The target is a nuclear transport factor 2 family protein from Cryobacterium, possibly a single domain of it: MPTNFDIARAYWDAEITRDLDAIMAFYRDDATFVAPGWNLQGHDAIRGFYANASDLYPGLEVAIVHETTSGAESAFEWQSVLITSAGIRYPLRGINCMTVIGGKFAAVRSFYDTAELTSA

The starting binder is a 121-residue nanobody (VHH): QVQLVETGGGLVQPGGSLRLSCAASGFDFSISTMGWARQVPGKGLEWVSYIHLLDVANYQDSVKGRFTISRDNAKSTVYLQMNSLKPEDTAVYYCATRTVETRRLGTKTSWGQGTQVTVSS

Backbone model:
């Protein structure tokens, strides 16, 4: 059985391709998603977050820096670079708290400093 | 040690079919994103298709509808079924696995040795 880390890494492997269908396959139909400026319920709403991110930043690099896991609950420290179509690079770092049920995300709470996104 | 071994290449006429196989070892295949890339003569390396942990696949536009990626976790093998082959599909095809890095930014990609596909009359 995949660990929560295995699921999260595979999710980020999908996110760096910006393939929305692949990304959304990691979410349960009834999942919740919270991030600065976003409080979302269900697949359609969550897909909107990723579509917006893909439009603004078609390029993405990610590294998983640290993991803390207790049962179904995990916190993953990450580093990323968001890359515009013009190639402008915006470094960002944060933490995702994830609840993994049946190999999929039931809840994601993402924490990062929006001041690091000078145009966001 | 990650090892990826491609088989199934060869010479085929336009409109023909080939099935590529890639036997994988040295990593946990069942949780990995697997893919195929190709080196077209005179051009750079380009991605053809990916298959992700939950078996969601994507394809470059030029092969969509003609190529199908699949995987067999029990055999640690990824496949590329190539139908309706065209001369522009001529390339060395490489199996790959790809994952985000830990502790530093980037994508780690491990490659097989490649298998030649030639589509010619």
């Amino acid at each position: 059985m995949p660990t929560n880390f295995d699921i999260a890494r595979a999710y980020w492997d999908a996110e760096i391709t910006r393939d929305l269908d692949a990304i959304m396959a990691f979410y349960r139909d009834d999942a919740t998603f919270v991030a600065p400026g976003w409080n979302l319920q269900g697949h359609d709403a969550i897909r909107g977050f990723y579509a917006n991110a893909s439009d603004l930043y078609p390029g993405l690099e990610v590294a998983i820096v640290h993991e803390t896991t207790s049962g179904a609950e995990s916190a993953f420290e990450w580093q990323s670079v968001l890359i515009t179509s013009a190639g402008i690079r915006y470094p960002l770092r944060g933490i995702n708290c994830m609840t993994v049920i049946g190999g999929k995300f039931a809840a994601v709470r993402s924490f990062y400093d929006t001041a690091e996104l000078t145009s966001a | 040690q990650v090892q990826l071994v491609e088989t199934g290449g060869g010479l085929v006429q336009p409109g023909g079919s080939l099935r590529l196989s890639c036997a994988a070892s040295g990593f946990d295949f069942s949780i990995s994103t697997m893919g195929w890339a190709r080196q077209v003569p005179g051009k750079g390396l380009e991605w053809v298709s990916y298959i992700h942990l939950l078996d969601v696949a994507n394809y470059q536009d030029s092969v969509k509808g003609r190529f199908t990626i699949s995987r067999d976790n029990a055999k640690s093998t990824v496949y590329l079924q190539m139908n309706s082959l065209k001369p522009e599909d001529t390339a060395v095809y490489y199996c790959a696995t790809r994952t985000v890095e830990t502790r530093r930014l980037g994508t780690k990609t491990s490659w097989g040795q490649g298998t030649q596909v030639t589509v010619s009359s």

The site spans a helical surface of the target and the strands beside it. The binder's CDR1 lies by target Pro2 and Asp6. Its CDR2 covers a helical patch that includes Ile7, Ala10, Ala22 and Phe26, along with the loop residue Asp19. Its CDR3 sets Val100 among target Arg9, Trp12, Ile16 and Ile64, pairs backbone to backbone with Ile64, and reaches the strand residues Glu61, Val62 and Gln79. Numbering runs sequentially along each chain and follows no antibody scheme. All structures and binding outcomes here come from computational prediction, and none has been measured.

Round 1 alters the binder by Thr99Ser and Thr102Ile, both in CDR3, and its predicted grip on the target tightens. Thr102 only grazes target Phe5 and Ile64, whereas Ile102 rests against both and against Arg9. Position 99 stays in light contact with target Arg9 and Asp13, and binder Val100 gains a backbone hydrogen bond to Arg9. A greasier side chain meeting a largely nonpolar patch is the likely explanation, though the two mutations are not separated. This variant becomes the parent sequence.

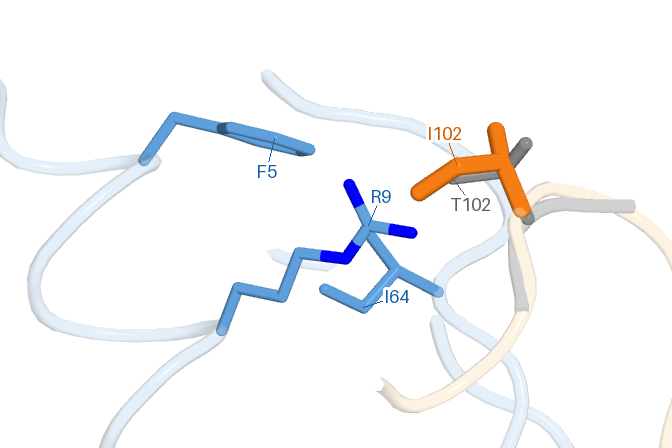
Thr102Ile beside target Phe5, Arg9 and Ile64, with the old side chain in gray, the new one in orange and target residues in blue. Throughout, dashed lines are the polar contacts of just the one model drawn; only those that persist from model to model count as bonds in the text.

In round 2, the predicted effect of Tyr50Leu, Arg103Gln and Leu105Tyr on binding is about neutral. In CDR2, Leu50 gives up most of the tyrosine's contact with target Thr17. In CDR3, Gln103 keeps the backbone pairing with target Ile64 and adds a hydrogen bond to the Val65 backbone, while Tyr105 trades target Val62 for Glu61. Gains and losses may cancel, and the parent sequence stays.

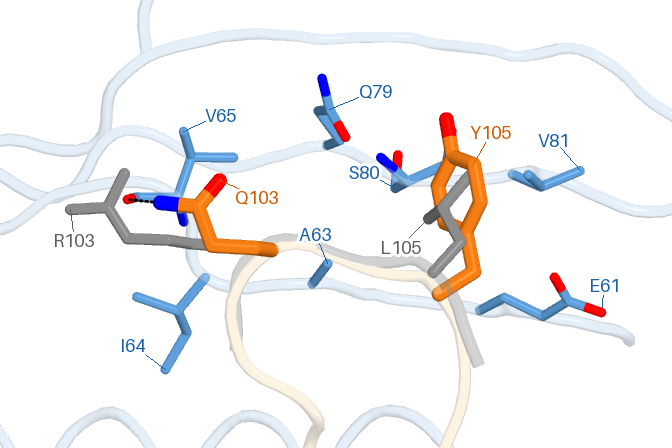
Leu105Tyr and Arg103Gln with target Glu61, Ile64, Val65 and Gln79 to Val81.

If the binder is edited by Ile102Asn, as in round 3, it is predicted to bind far less strongly. No reliable bound arrangement emerges, so the new contacts are unknown. The isoleucine lies against target Phe5, Ile64 and Arg9, and a polar amide is presumably a poor substitute on that surface. The mutation stands alone, so position 102 clearly matters to the prediction. Ile102 is retained.

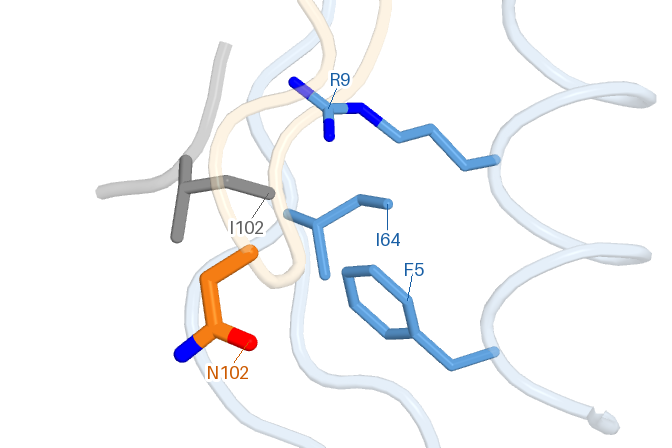
Ile102Asn laid onto the parent sequence's pose, near target Phe5, Arg9 and Ile64.

Round 4 brings Val56Ile, Arg103Gly and Leu105Arg, and the modelled grip loosens sharply, with the binder again lacking a trustworthy placement. In the parent sequence, Val56 of CDR2 touches target Ala22, Arg103 runs along Ile64 and Val65, and Leu105 covers Val62 and Gln79 to Val81. A charge on that partly nonpolar strand surface could be costly, but any of the three mutations might be responsible. None is carried forward.

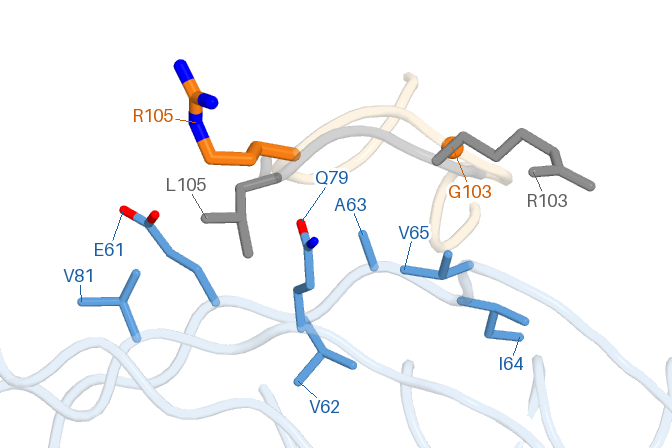
Leu105Arg and Arg103Gly by target Glu61 to Val65, Gln79 and Val81.

The computed effect of Val100Ala, Ile102Tyr and Leu105Phe in round 5 is strongly negative, and the complex cannot be modelled with confidence. Alanine removes much of the side chain that meets target Trp12, Ile16, Val62 and Ile64, while rigid rings replace aliphatic groups at the other two CDR3 positions. Lost filling and added bulk are both plausible causes. The parent sequence is unchanged.

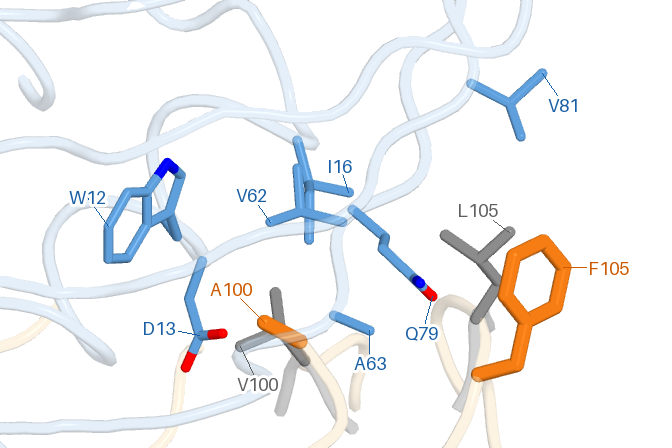
Val100Ala and Leu105Phe with target Trp12, Ile16, Val62, Gln79 and Val81.

With Val100Ile alone, in round 6, the binder is expected to bind more strongly. Ile100 keeps the backbone hydrogen bonds to target Arg9 and Asp13 and the contacts with Trp12, Ile16 and Ile64, and its side chain now meets Arg9 in place of Val62. The extra carbon probably fills this hydrophobic hollow better, enough to outweigh the loss of binder Glu101's backbone pairing with target Ile64 and of Leu105's contact with Val81. Ile100 joins the parent sequence.

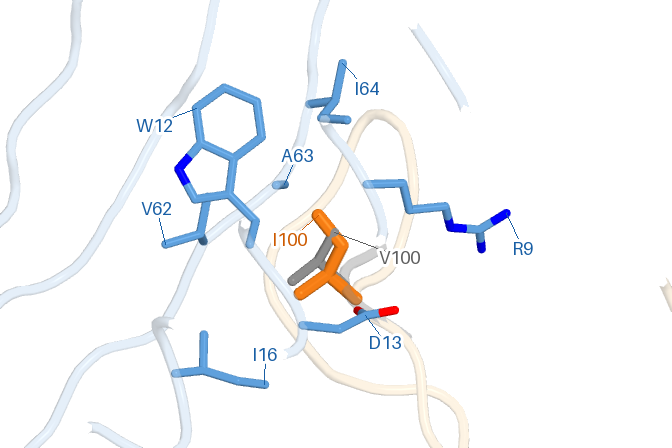
Val100Ile among target Arg9, Trp12, Asp13, Ile16, Val62 and Ile64.

Round 7 alters CDR1 by Thr33Ser, and the predicted grip stays much as it was. Either residue only brushes target Asp13, so the threonine's methyl group seems to contribute little. The parent sequence keeps Thr33.

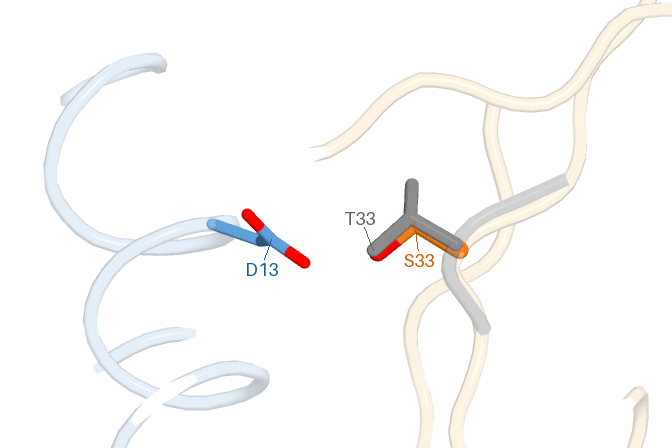
Thr33Ser near target Asp13.

In round 8, the effect of Arg104Ile on predicted binding is negative. This CDR3 arginine makes glancing contact with target Ala63 and Gln79, and isoleucine keeps only the touch on Ala63. Binder Ile102 also loses target Ile64. A branched hydrophobe at this peripheral position may shift the loop while burying little itself. Arg104 stays.

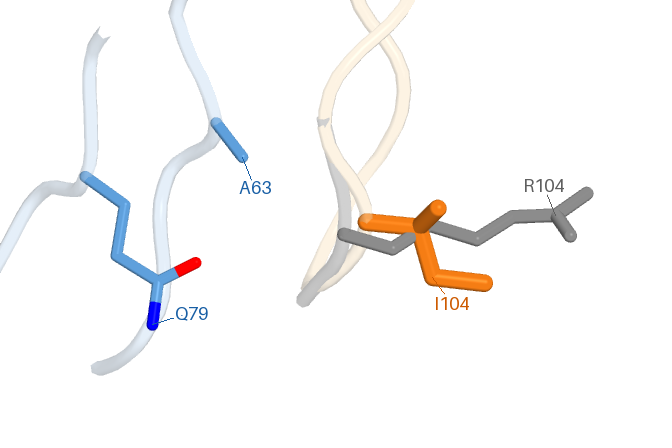
Arg104Ile near target Ala63 and Gln79.

Edited by Ile31Ser, Asn58Leu and Ile102Trp in round 9, the binder is predicted to bind less strongly. Ser31 in CDR1 keeps target Asp6 but loses Pro2, and Leu58 in CDR2 still touches target Asp19 but cannot hydrogen bond to it as asparagine does. Trp102 leaves target Arg9 and extends to Val65 and His66, and binder Ser99 loses a hydrogen bond to target Asp13. The wider reach of the tryptophan brings no net benefit in this combination, though the blame cannot be assigned. All three are dropped.

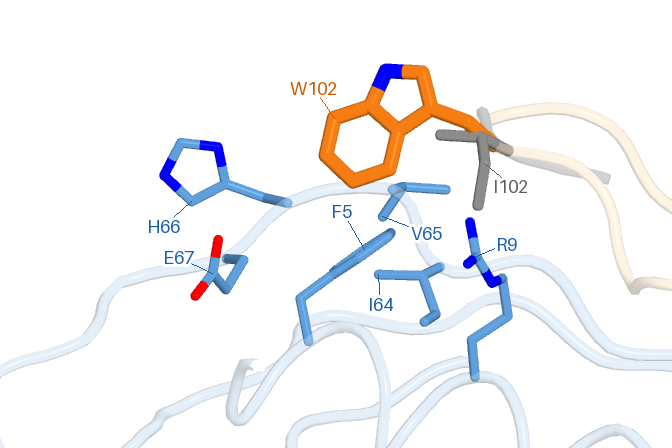
Ile102Trp with target Phe5, Arg9 and Ile64 to Glu67.

Round 10 introduces His52Asn, Asn58Phe and Arg103Gly, and the computed grip tightens. In CDR2, position 52 moves its contact from target Ala14 to Phe26. Phe58 gives up the asparagine's hydrogen bond to target Asp19 and lies against Asp21 and Ala22, while binder Tyr50 takes over the bond to Asp19 and also meets Ala22. Gly103 loses a hydrogen bond to the target's Val65 backbone but keeps the pairing with Ile64, which needs no side chain. Binder Val56 leaves target Ala22, and Ser99 loses its bond to Asp13.

A better-seated CDR2 may explain the gain, but no single mutation can be credited. Since Gly103 is tolerated here, it is unlikely to be the sole cause of the result in round 4. The triple mutant becomes the parent sequence.

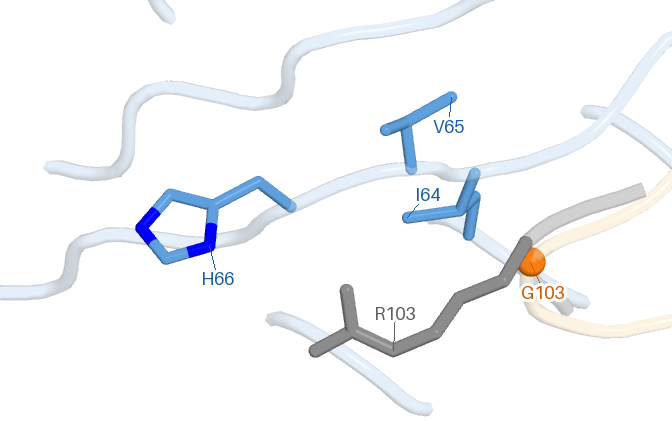
Arg103Gly alongside target Ile64, Val65 and His66.

The modelled effect of Glu101Asp in round 11 is negative. Both acids sit at the fringe of the CDR3 interface, just reaching target Ala63 and Ile64, and the only other change is that target Pro2 passes from binder Ile31 to Leu53. These contacts do not explain the decline. Glu101 is kept.

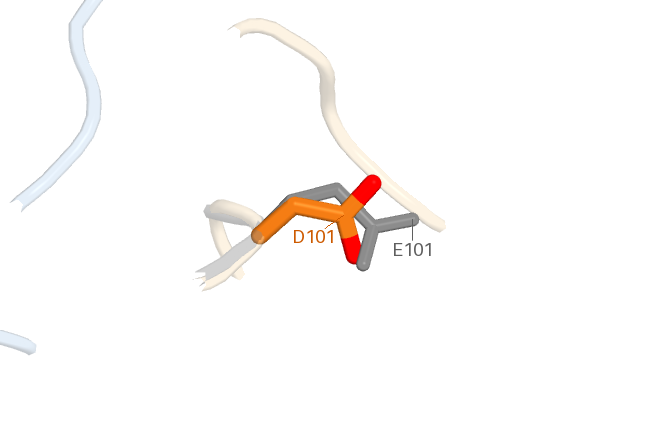
Glu101Asp, with no target residue close enough to be drawn.

If Tyr50Phe and Arg98Gln are made together, as in round 12, the binder is expected to bind far less strongly. Phe50 still meets target Ala22 but has no hydroxyl to offer Asp19. Gln98 in CDR3 loses a faint contact with target Thr17 and removes a positive charge near Asp13. Binder Asn52 and Leu53 also come away from target Phe26 and Ala10, respectively. Either mutation could be the cause. Tyrosine is replaced without net cost in round 2, but there it has no bond to Asp19, so its value may depend on the surrounding CDR2. The parent sequence stands.

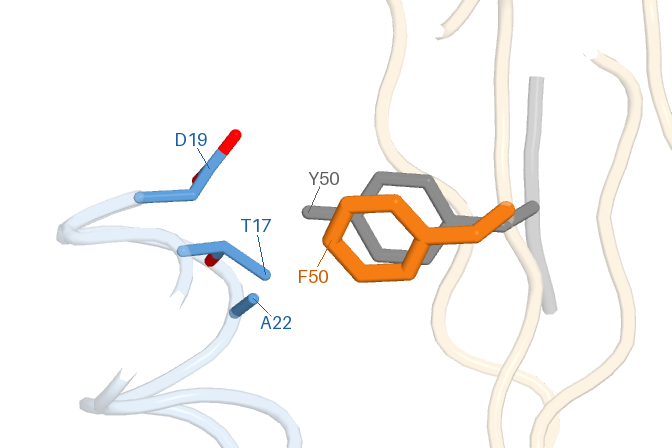
Tyr50Phe with target Thr17, Asp19 and Ala22.

Round 13 alters the binder by Ile31Phe, and its predicted grip loosens greatly. The ring keeps the isoleucine's contacts with target Pro2 and Asp6 and adds Met1, so the contacts give no clear reason for the drop. It may simply be too bulky to sit well by the target's N terminus. Ile31 remains.

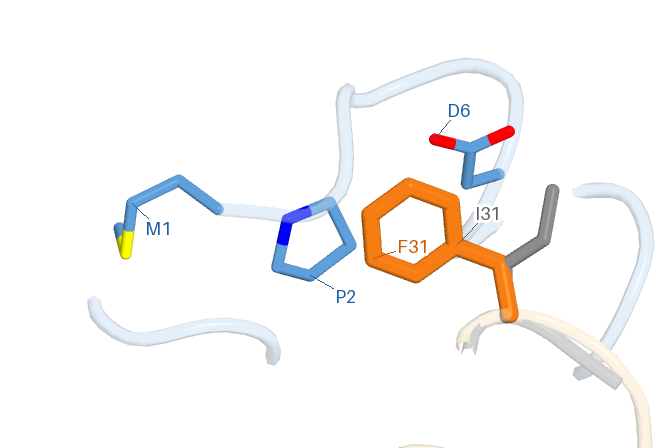
Ile31Phe by target Met1, Pro2 and Asp6.

In round 14, the predicted effect of Thr107Val is positive. Both residues at this CDR3 position only skim target Ile16, but binder Ser99 regains its hydrogen bond to target Asp13. Exchanging a hydroxyl for a methyl may suit the nonpolar neighbour or settle the loop, so the benefit could be indirect. Val107 enters the parent sequence.

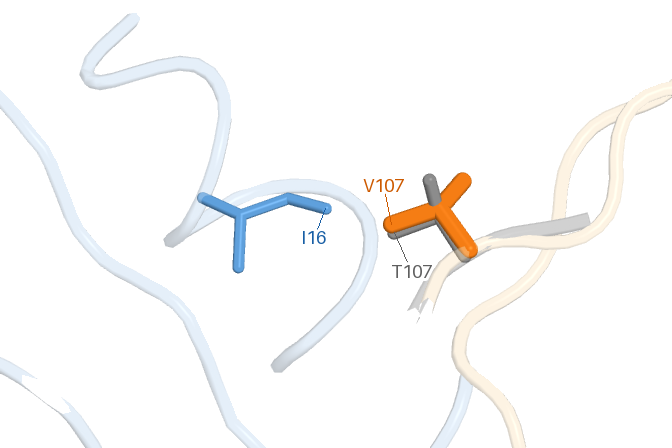
Thr107Val near target Ile16.

With Ile100Val in round 15, the binder is predicted to bind less strongly. Valine keeps the backbone bonds to target Arg9 and Asp13 and makes side-chain contact with Asp13, but no longer reaches Ile64. Binder Ser99 loses its hydrogen bonds to both Arg9 and Asp13. This agrees with round 6 in a different background and supports the idea that isoleucine fills the hollow better. Ile100 stays.

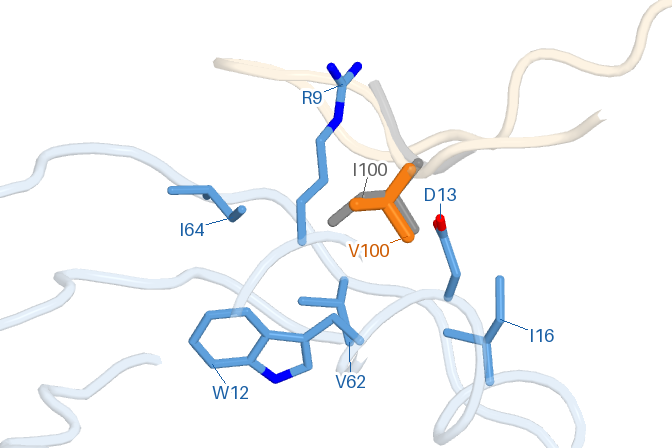
Ile100Val among target Arg9, Trp12, Asp13, Ile16, Val62 and Ile64.

The best design is the one from round 14, carrying His52Asn, Asn58Phe, Thr99Ser, Val100Ile, Thr102Ile, Arg103Gly and Thr107Val. It is predicted to bind far better than the starting nanobody, with a confidently modelled interface.

Its sequence is: QVQLVETGGGLVQPGGSLRLSCAASGFDFSISTMGWARQVPGKGLEWVSYINLLDVAFYQDSVKGRFTISRDNAKSTVYLQMNSLKPEDTAVYYCATRSIEIGRLGVKTSWGQGTQVTVSS

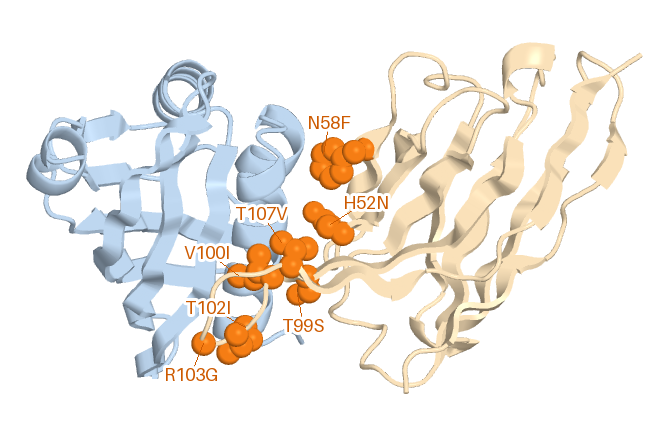
The whole final complex, with the target in pale blue, the binder in pale orange and the side chains that differ from the start as orange spheres.

The predictions favor a binder anchored by aliphatic side chains in CDR3. Position 100 prefers isoleucine to valine against target Arg9, Trp12, Ile16 and Ile64, with its backbone bonded to Arg9 and Asp13 and the small, polar Ser99 bonding to the same residues. Position 102 does best with isoleucine against target Phe5 and Arg9. Position 103 pairs with target Ile64 through its backbone, so glycine suffices. Leu105 covers target Glu61, Val62 and Gln79, and valine is preferred to threonine at 107.

In CDR2, the favored arrangement places Leu53 and Leu54 on the hydrophobic patch around target Phe26, although neither leucine is tested by mutation. Asn52 also meets Phe26, Phe58 lies over target Asp21 and Ala22, and the hydroxyl of Tyr50 bonds to Asp19.

The predictions argue against a polar amide at 102, phenylalanine at 31, and removing the Tyr50 hydroxyl together with the Arg98 charge. Aromatic rings at 102 appear only in combinations that fare worse, so they are suspect without being individually ruled out. Glu101 and Arg104 are best left as they are, since the substitution tried at each weakens predicted binding despite their slight contact with the target.